# Mutating a minibinder against an ACT domain-containing protein

The binder covered a surface of helices and strands on an ACT domain-containing protein from Nitriliruptoria. The target's helices presented a largely hydrophobic face, rich in alanine and leucine and dotted with charges, while the adjoining strands mixed valines with acidic residues.

Target sequence: MEVMLRCELPDRPGALALLAGAVSHAGGDIQAVDVVETAGGRALDDLVVVVEPAALQGLVDRLRSTEEIQLVHAGPSRGHPGDAIGRFAISLEALLTGAMTPEGAAIALVGGLLRADGVELASPATAPRQGSKVLLLGFDHRLLVARRAYRFTDTERARAAAIVAVCLAARGRGQSASSSE

Starting binder, 75 residues: MSLFKKIIRLLIDLLKFAFNQDEEEFKKLKKRFEKILDEYEKSDDDDEDDRKLLKAARYLLKFIEEQYKYIQRYR

Structure prediction before any mutation:
Amino acid sequence: MEVMLRCELPDRPGALALLAGAVSHAGGDIQAVDVVETAGGRALDDLVVVVEPAALQGLVDRLRSTEEIQLVHAGPSRGHPGDAIGRFAISLEALLTGAMTPEGAAIALVGGLLRADGVELASPATAPRQGSKVLLLGFDHRLLVARRAYRFTDTERARAAAIVAVCLAARGRGQSASSSE
Amino acid sequence: MSLFKKIIRLLIDLLKFAFNQDEEEFKKLKKRFEKILDEYEKSDDDDEDDRKLLKAARYLLKFIEEQYKYIQRYR
Repeated sequence: MEVMLRCELPDRPGALALLAGAVSHAGGDIQAVDVVETAGGRALDDLVVVVEPAALQGLVDRLRSTEEIQLVHAGPSRGHPGDAIGRFAISLEALLTGAMTPEGAAIALVGGLLRADGVELASPATAPRQGSKVLLLGFDHRLLVARRAYRFTDTERARAAAIVAVCLAARGRGQSASSSE
Repeated sequence: MSLFKKIIRLLIDLLKFAFNQDEEEFKKLKKRFEKILDEYEKSDDDDEDDRKLLKAARYLLKFIEEQYKYIQRYR
């Protein structure tokens, strides 16, 4: 089965290797690694791991018992975190060529980079309230709403805001007379 | 080429070099991208939409560089 593990660890050489070793010894096969943020001497990493269903609880228990590692979230994979860079480039290409609308690109980019359970556009009148697991971003007269089972970090919020700013810039450029012809 | 298209193309290329671990091309393109951002930010252009795009682009450049350096350090 393919799972995603969000782990906090010391931001020093060898810490990721220690984490990778712990995962491998518990029967996990690491498919991808992505850094979410680094701050205050700590790193927050996402790992996609293939593991036999019978070994999953043992893997989780081992990570929870490892003093230097804090397991923040374990759940079904939503794709490879290491491929987030590649998916970002693909979505930007689609935005640039017009294969995606700015709205579609914002949904795809925010959803992929945040591994959201869902991303949608909503009117301000019907949008849910902001919370640790609900991210709201202004998108012209509407709100882009992202949801997932674990909290968004401030770094992730700022990153999503920058993505939205790029997609909104495409709307202004994509509606020029030369673009519409 | 419009500022938007130029910025997006540079982001795409930078991401591809980072993904492929192409250190020489990544460093070269990052330097070029920084130069372009600096030049547009120093202009007396009052276009608010361009300023928002440049700010977002610089943030995303830092994000891409952080991802690249973190992975490279542990490989």

The binder made contact through its first and third helices. All structures and binding changes here came from computational prediction rather than measurement. Each mutant was built on and compared with the current lead, initially the starting binder. Mutations always refer to the binder.

## K16E and Y74N

K16E with Y74N left predicted binding about the same, and neither was kept. In helix 1, Glu16 lost the lysine's marginal contact with target Glu93. In helix 3, Asn74 still touched target Leu16 but lacked the tyrosine's hydrogen bond to the target's Arg12 backbone, suggesting that this bond mattered little.

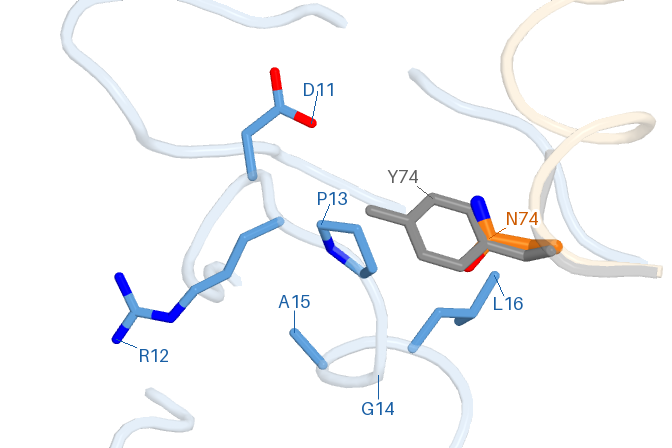
Y74N near target Arg12 and Leu16, with the old side chain gray, the new one orange and target residues blue. In every panel, a dashed line is a polar contact in that particular model; the description keeps to bonds found in a majority of the models.

## Y59E

Y59E was predicted to strengthen binding and became the current lead. In helix 3, Tyr59 had rested against target Ala158, Arg159 and Ala162, whereas glutamate touched only the alanines. A negative charge near that arginine may have helped, but no salt bridge appeared, and the contacts alone did not explain the gain.

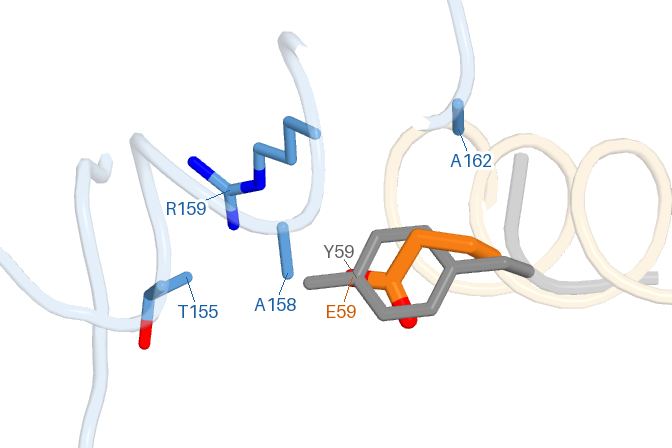
Y59E beside target Ala158, Arg159 and Ala162.

## A56H, Q67R, Y74E and R75L

The mutant combining A56H, Q67R, Y74E and R75L was a far poorer predicted binder. Arg67 formed a salt bridge with target Asp34 in place of a backbone hydrogen bond to target Val35. Glu74 left target Leu16, and loop position 75 still had no steady partner. His56 reached target Ala165, while nearby binder Leu53 lost target Val166 and Ala169. The bulky histidine may have pushed the helices apart, though its effect was not isolated.

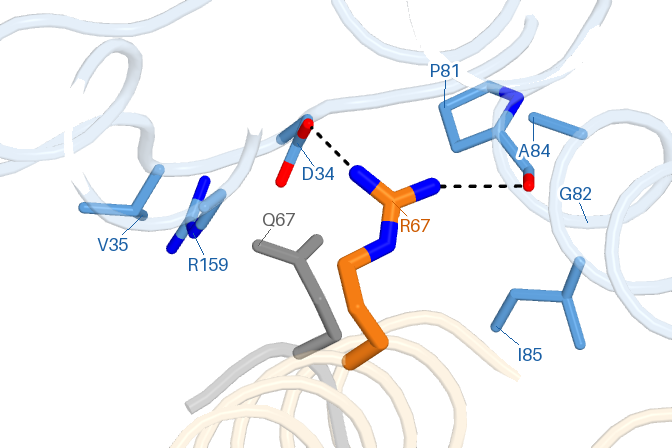
Q67R with target Asp34, Val35 and Ile85.

## F63Q and Y70Q

F63Q and Y70Q together made little difference to predicted binding and were dropped. In helix 3, Gln63 gave up target Phe88 and Leu113 but hydrogen-bonded to the target's Arg159 and Thr155 backbone. Gln70 kept only target Val35, losing a hydrogen bond to target Asp45. The new polar contacts may have offset the losses.

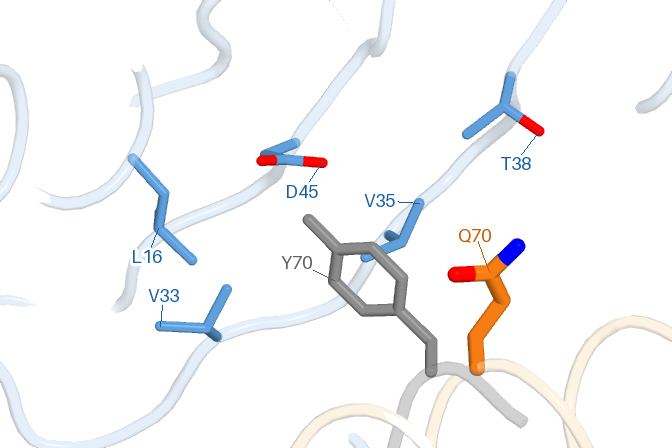
Y70Q among target Leu16, Val35 and Asp45.

## A56P

With A56P, the binder was predicted to bind worse. Proline kept target Ala162 and added target Ala165, but binder Leu60 lost contact with target Phe88. Proline cannot donate a backbone hydrogen bond, so it plausibly distorted helix 3.

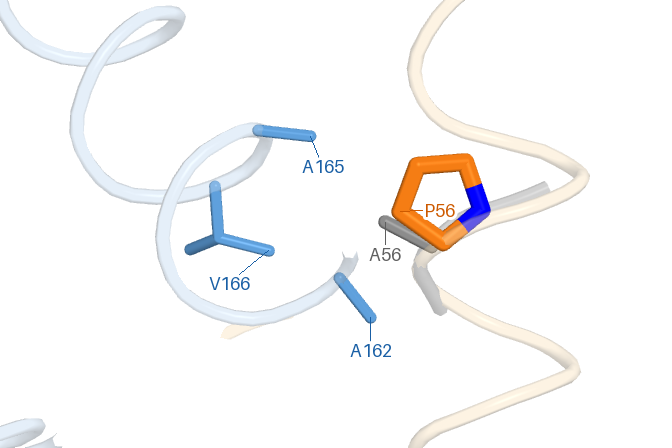
A56P facing target Ala162, Ala165 and Val166.

## A56L and F63D

A56L with F63D was predicted to weaken binding greatly. The binder could not be placed reliably, leaving the new contacts unknown. Ala56 had sat against target Ala162, where leucine may have been too large. Phe63 had met target Phe88 and Leu113, hydrophobic neighbours ill suited to aspartate. Either mutation could have been responsible.

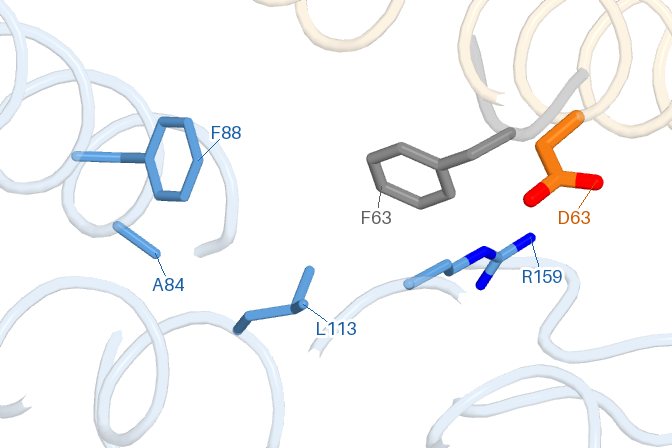
F63D with target Phe88, Leu113 and Arg159.

## F19H and E66L

F19H plus E66L gave a better predicted binder, and both joined Y59E in the current lead. In helix 1, Phe19 had lacked a steady partner, whereas histidine hydrogen-bonded to target Asp83 and lay against target Ile85. In helix 3, position 66 exchanged a salt bridge with target Arg159 for hydrophobic contact with target Val35. The gain could have come from either site or both.

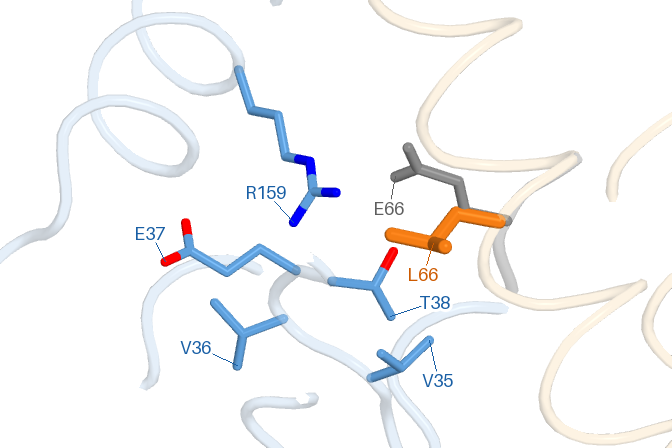
E66L near target Val35 and Arg159.

## F63E and R73H

The mutant carrying F63E and R73H was predicted to bind far worse. Glu63 formed a salt bridge with target Arg159 but lost target Phe88 and Leu113. Near the end of helix 3, His73 lost the arginine's salt bridge to target Asp11. The new charge pair apparently could not make up for these losses.

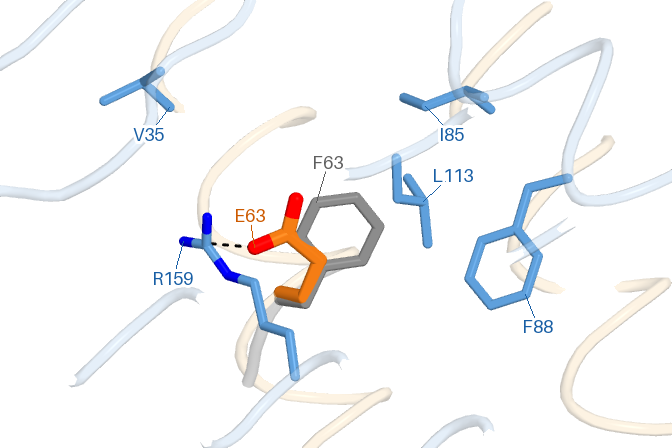
F63E among target Val35, Phe88, Leu113 and Arg159.

## Y70A

Predicted binding was essentially unchanged by Y70A, so the current lead stood. Alanine retained target Val35 but lost target Ala43 and the hydrogen bond to target Asp45. Elsewhere, binder Asp47 paired with target Arg173 and binder Tyr74 met target Val33, possibly compensating.

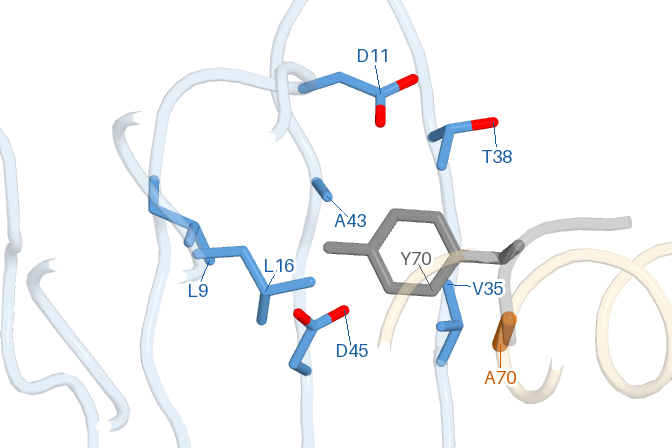
Y70A beside target Val35, Ala43 and Asp45.

## I12G, K16R, D50W and E59D

Combining I12G, K16R, D50W and E59D produced a much poorer predicted binder. In helix 1, Ile12 had covered target Leu92, Glu93 and Leu96, whereas glycine only grazed the first of these. Arg16 gained a salt bridge with target Glu93, Trp50 leaned on target Arg173 without the former salt bridge, and the shorter Asp59 scarcely reached target Ala162. Glycine, which removes packing and destabilizes helices, was a plausible but unproven cause.

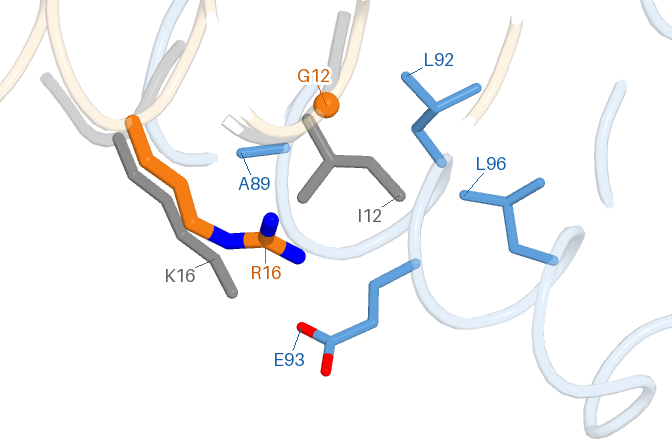
I12G and K16R opposite target Leu92, Glu93 and Leu96.

## L15Y and E59R

L15Y with E59R was predicted to weaken binding. In helix 1, Tyr15 kept target Ile85 and Phe88 but lost target Ala89. Arg59 touched the same alanines as glutamate had, while bringing positive charge toward target Arg159. Either a poorly fitting ring or charge repulsion could have contributed.

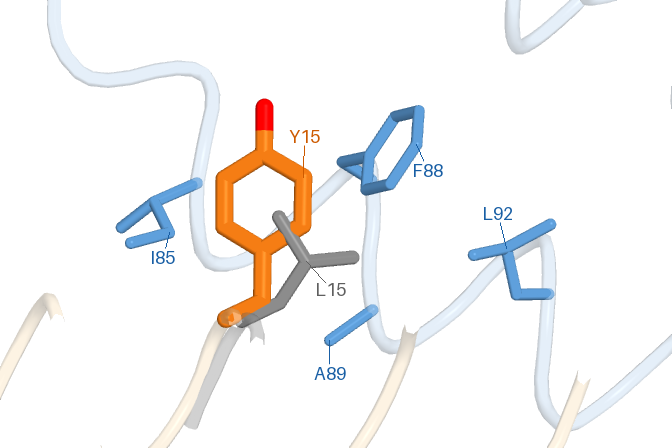
L15Y against target Ile85, Phe88 and Ala89.

## F63E

F63E alone made a poorer predicted binder. Glutamate again paired with target Arg159 at the expense of target Phe88 and Leu113, suggesting that hydrophobic packing was worth more here than a salt bridge. The decline was smaller than with R73H included, implying that binder Arg73 also contributed.

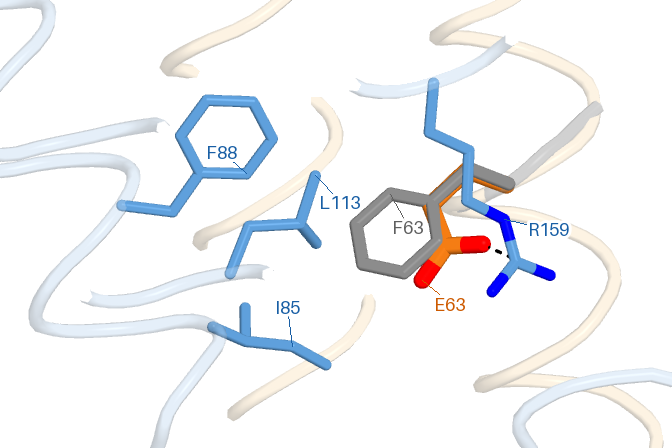
F63E with target Ile85, Phe88, Leu113 and Arg159.

## K5E, K16R, F63Y and Y70F

Together, K5E, K16R, F63Y and Y70F were predicted to strengthen binding, and all entered the current lead. Glu5 stayed on target Leu96, and Arg16 turned a marginal contact with target Glu93 into a salt bridge. Tyr63 kept the phenylalanine's partners and added target Ile85. Phe70 lost the hydrogen bond to target Asp45 but lay across target Leu16, Val33, Asp34 and Val35.

Elsewhere, binder Arg73 gained target Pro13, binder Phe4 lost some packing, and binder His19 lost its hydrogen bond. The altered aromatic packing and new salt bridge may have outweighed these losses, but no single mutation could be credited.

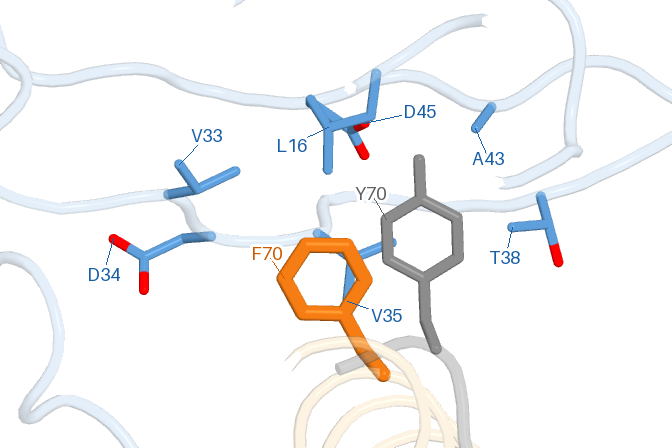
Y70F beside target Leu16, Val33, Asp34 and Val35.

## S2T and D47T

S2T and D47T had no appreciable effect on predicted binding and were not retained. Both lay in binder loops. Ser2 had only brushed target Arg173, and neither threonine held a lasting contact, consistent with peripheral positions.

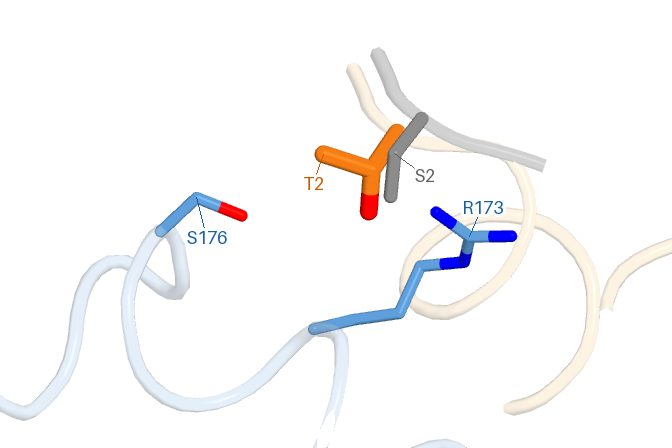
S2T near target Arg173 and Ser176.

## E5K and Y63K

After E5K and Y63K, the binder was predicted to bind worse. Position 5 touched target Leu96 either way. Lys63 gained a salt bridge to target Asp34 and a backbone hydrogen bond to target Val35, but lost target Ile85, Phe88 and Leu113 and sat close to the positively charged target Arg159. Position 63 therefore seemed the likelier cause.

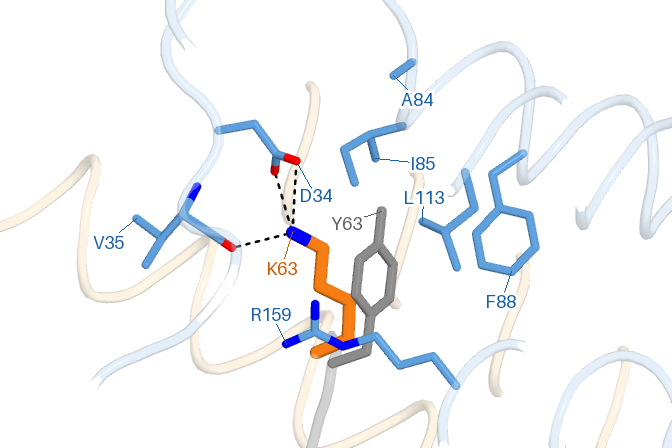
Y63K among target Asp34, Val35, Phe88 and Arg159.

## K5E, K16R, F19H, Y59E, F63Y, E66L and Y70F combined

The best design carried these seven mutations and was a far better predicted binder than the start, with a confidently modelled interface.

Final sequence: MSLFEKIIRLLIDLLRFAHNQDEEEFKKLKKRFEKILDEYEKSDDDDEDDRKLLKAARELLKYIELQYKFIQRYR

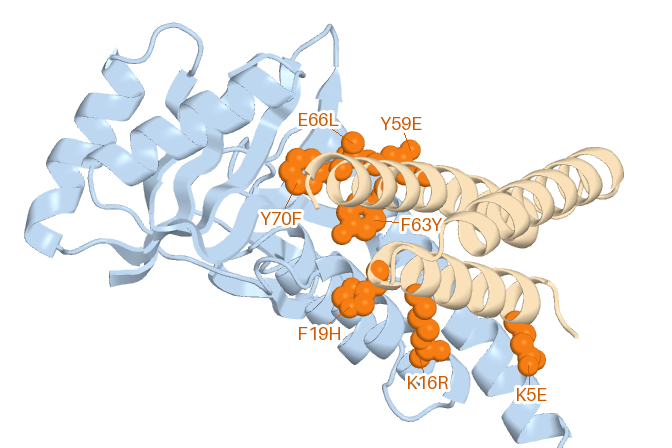
The final complex, with the target pale blue, the binder pale orange and side chains differing from the start as orange spheres.

## What the target wanted from a binder

The predictions favored a hydrophobic core, with binder Phe4, Ile8, Ile12, Leu15, Leu53 and Leu60 against the target's helices. They also favored a small, helix-friendly residue at binder position 56, glutamate at 59, and an aromatic ring at 63 against target Phe88 and Leu113, although neutral glutamine was tolerated there alongside Y70Q.

Around that core, the best design placed binder Leu66 and Phe70 on target Val35 and binder His19 on target Ile85, though position 70 also accepted smaller residues. Binder Arg16 and Arg73 paired with target Glu93 and Asp11, respectively.

The predictions argued most clearly against proline at 56 and charge at 63, even when that charge formed a salt bridge. Bulky residues at 56, glycine at 12 and loss of Arg73 also looked unfavorable, though each was seen only alongside other mutations.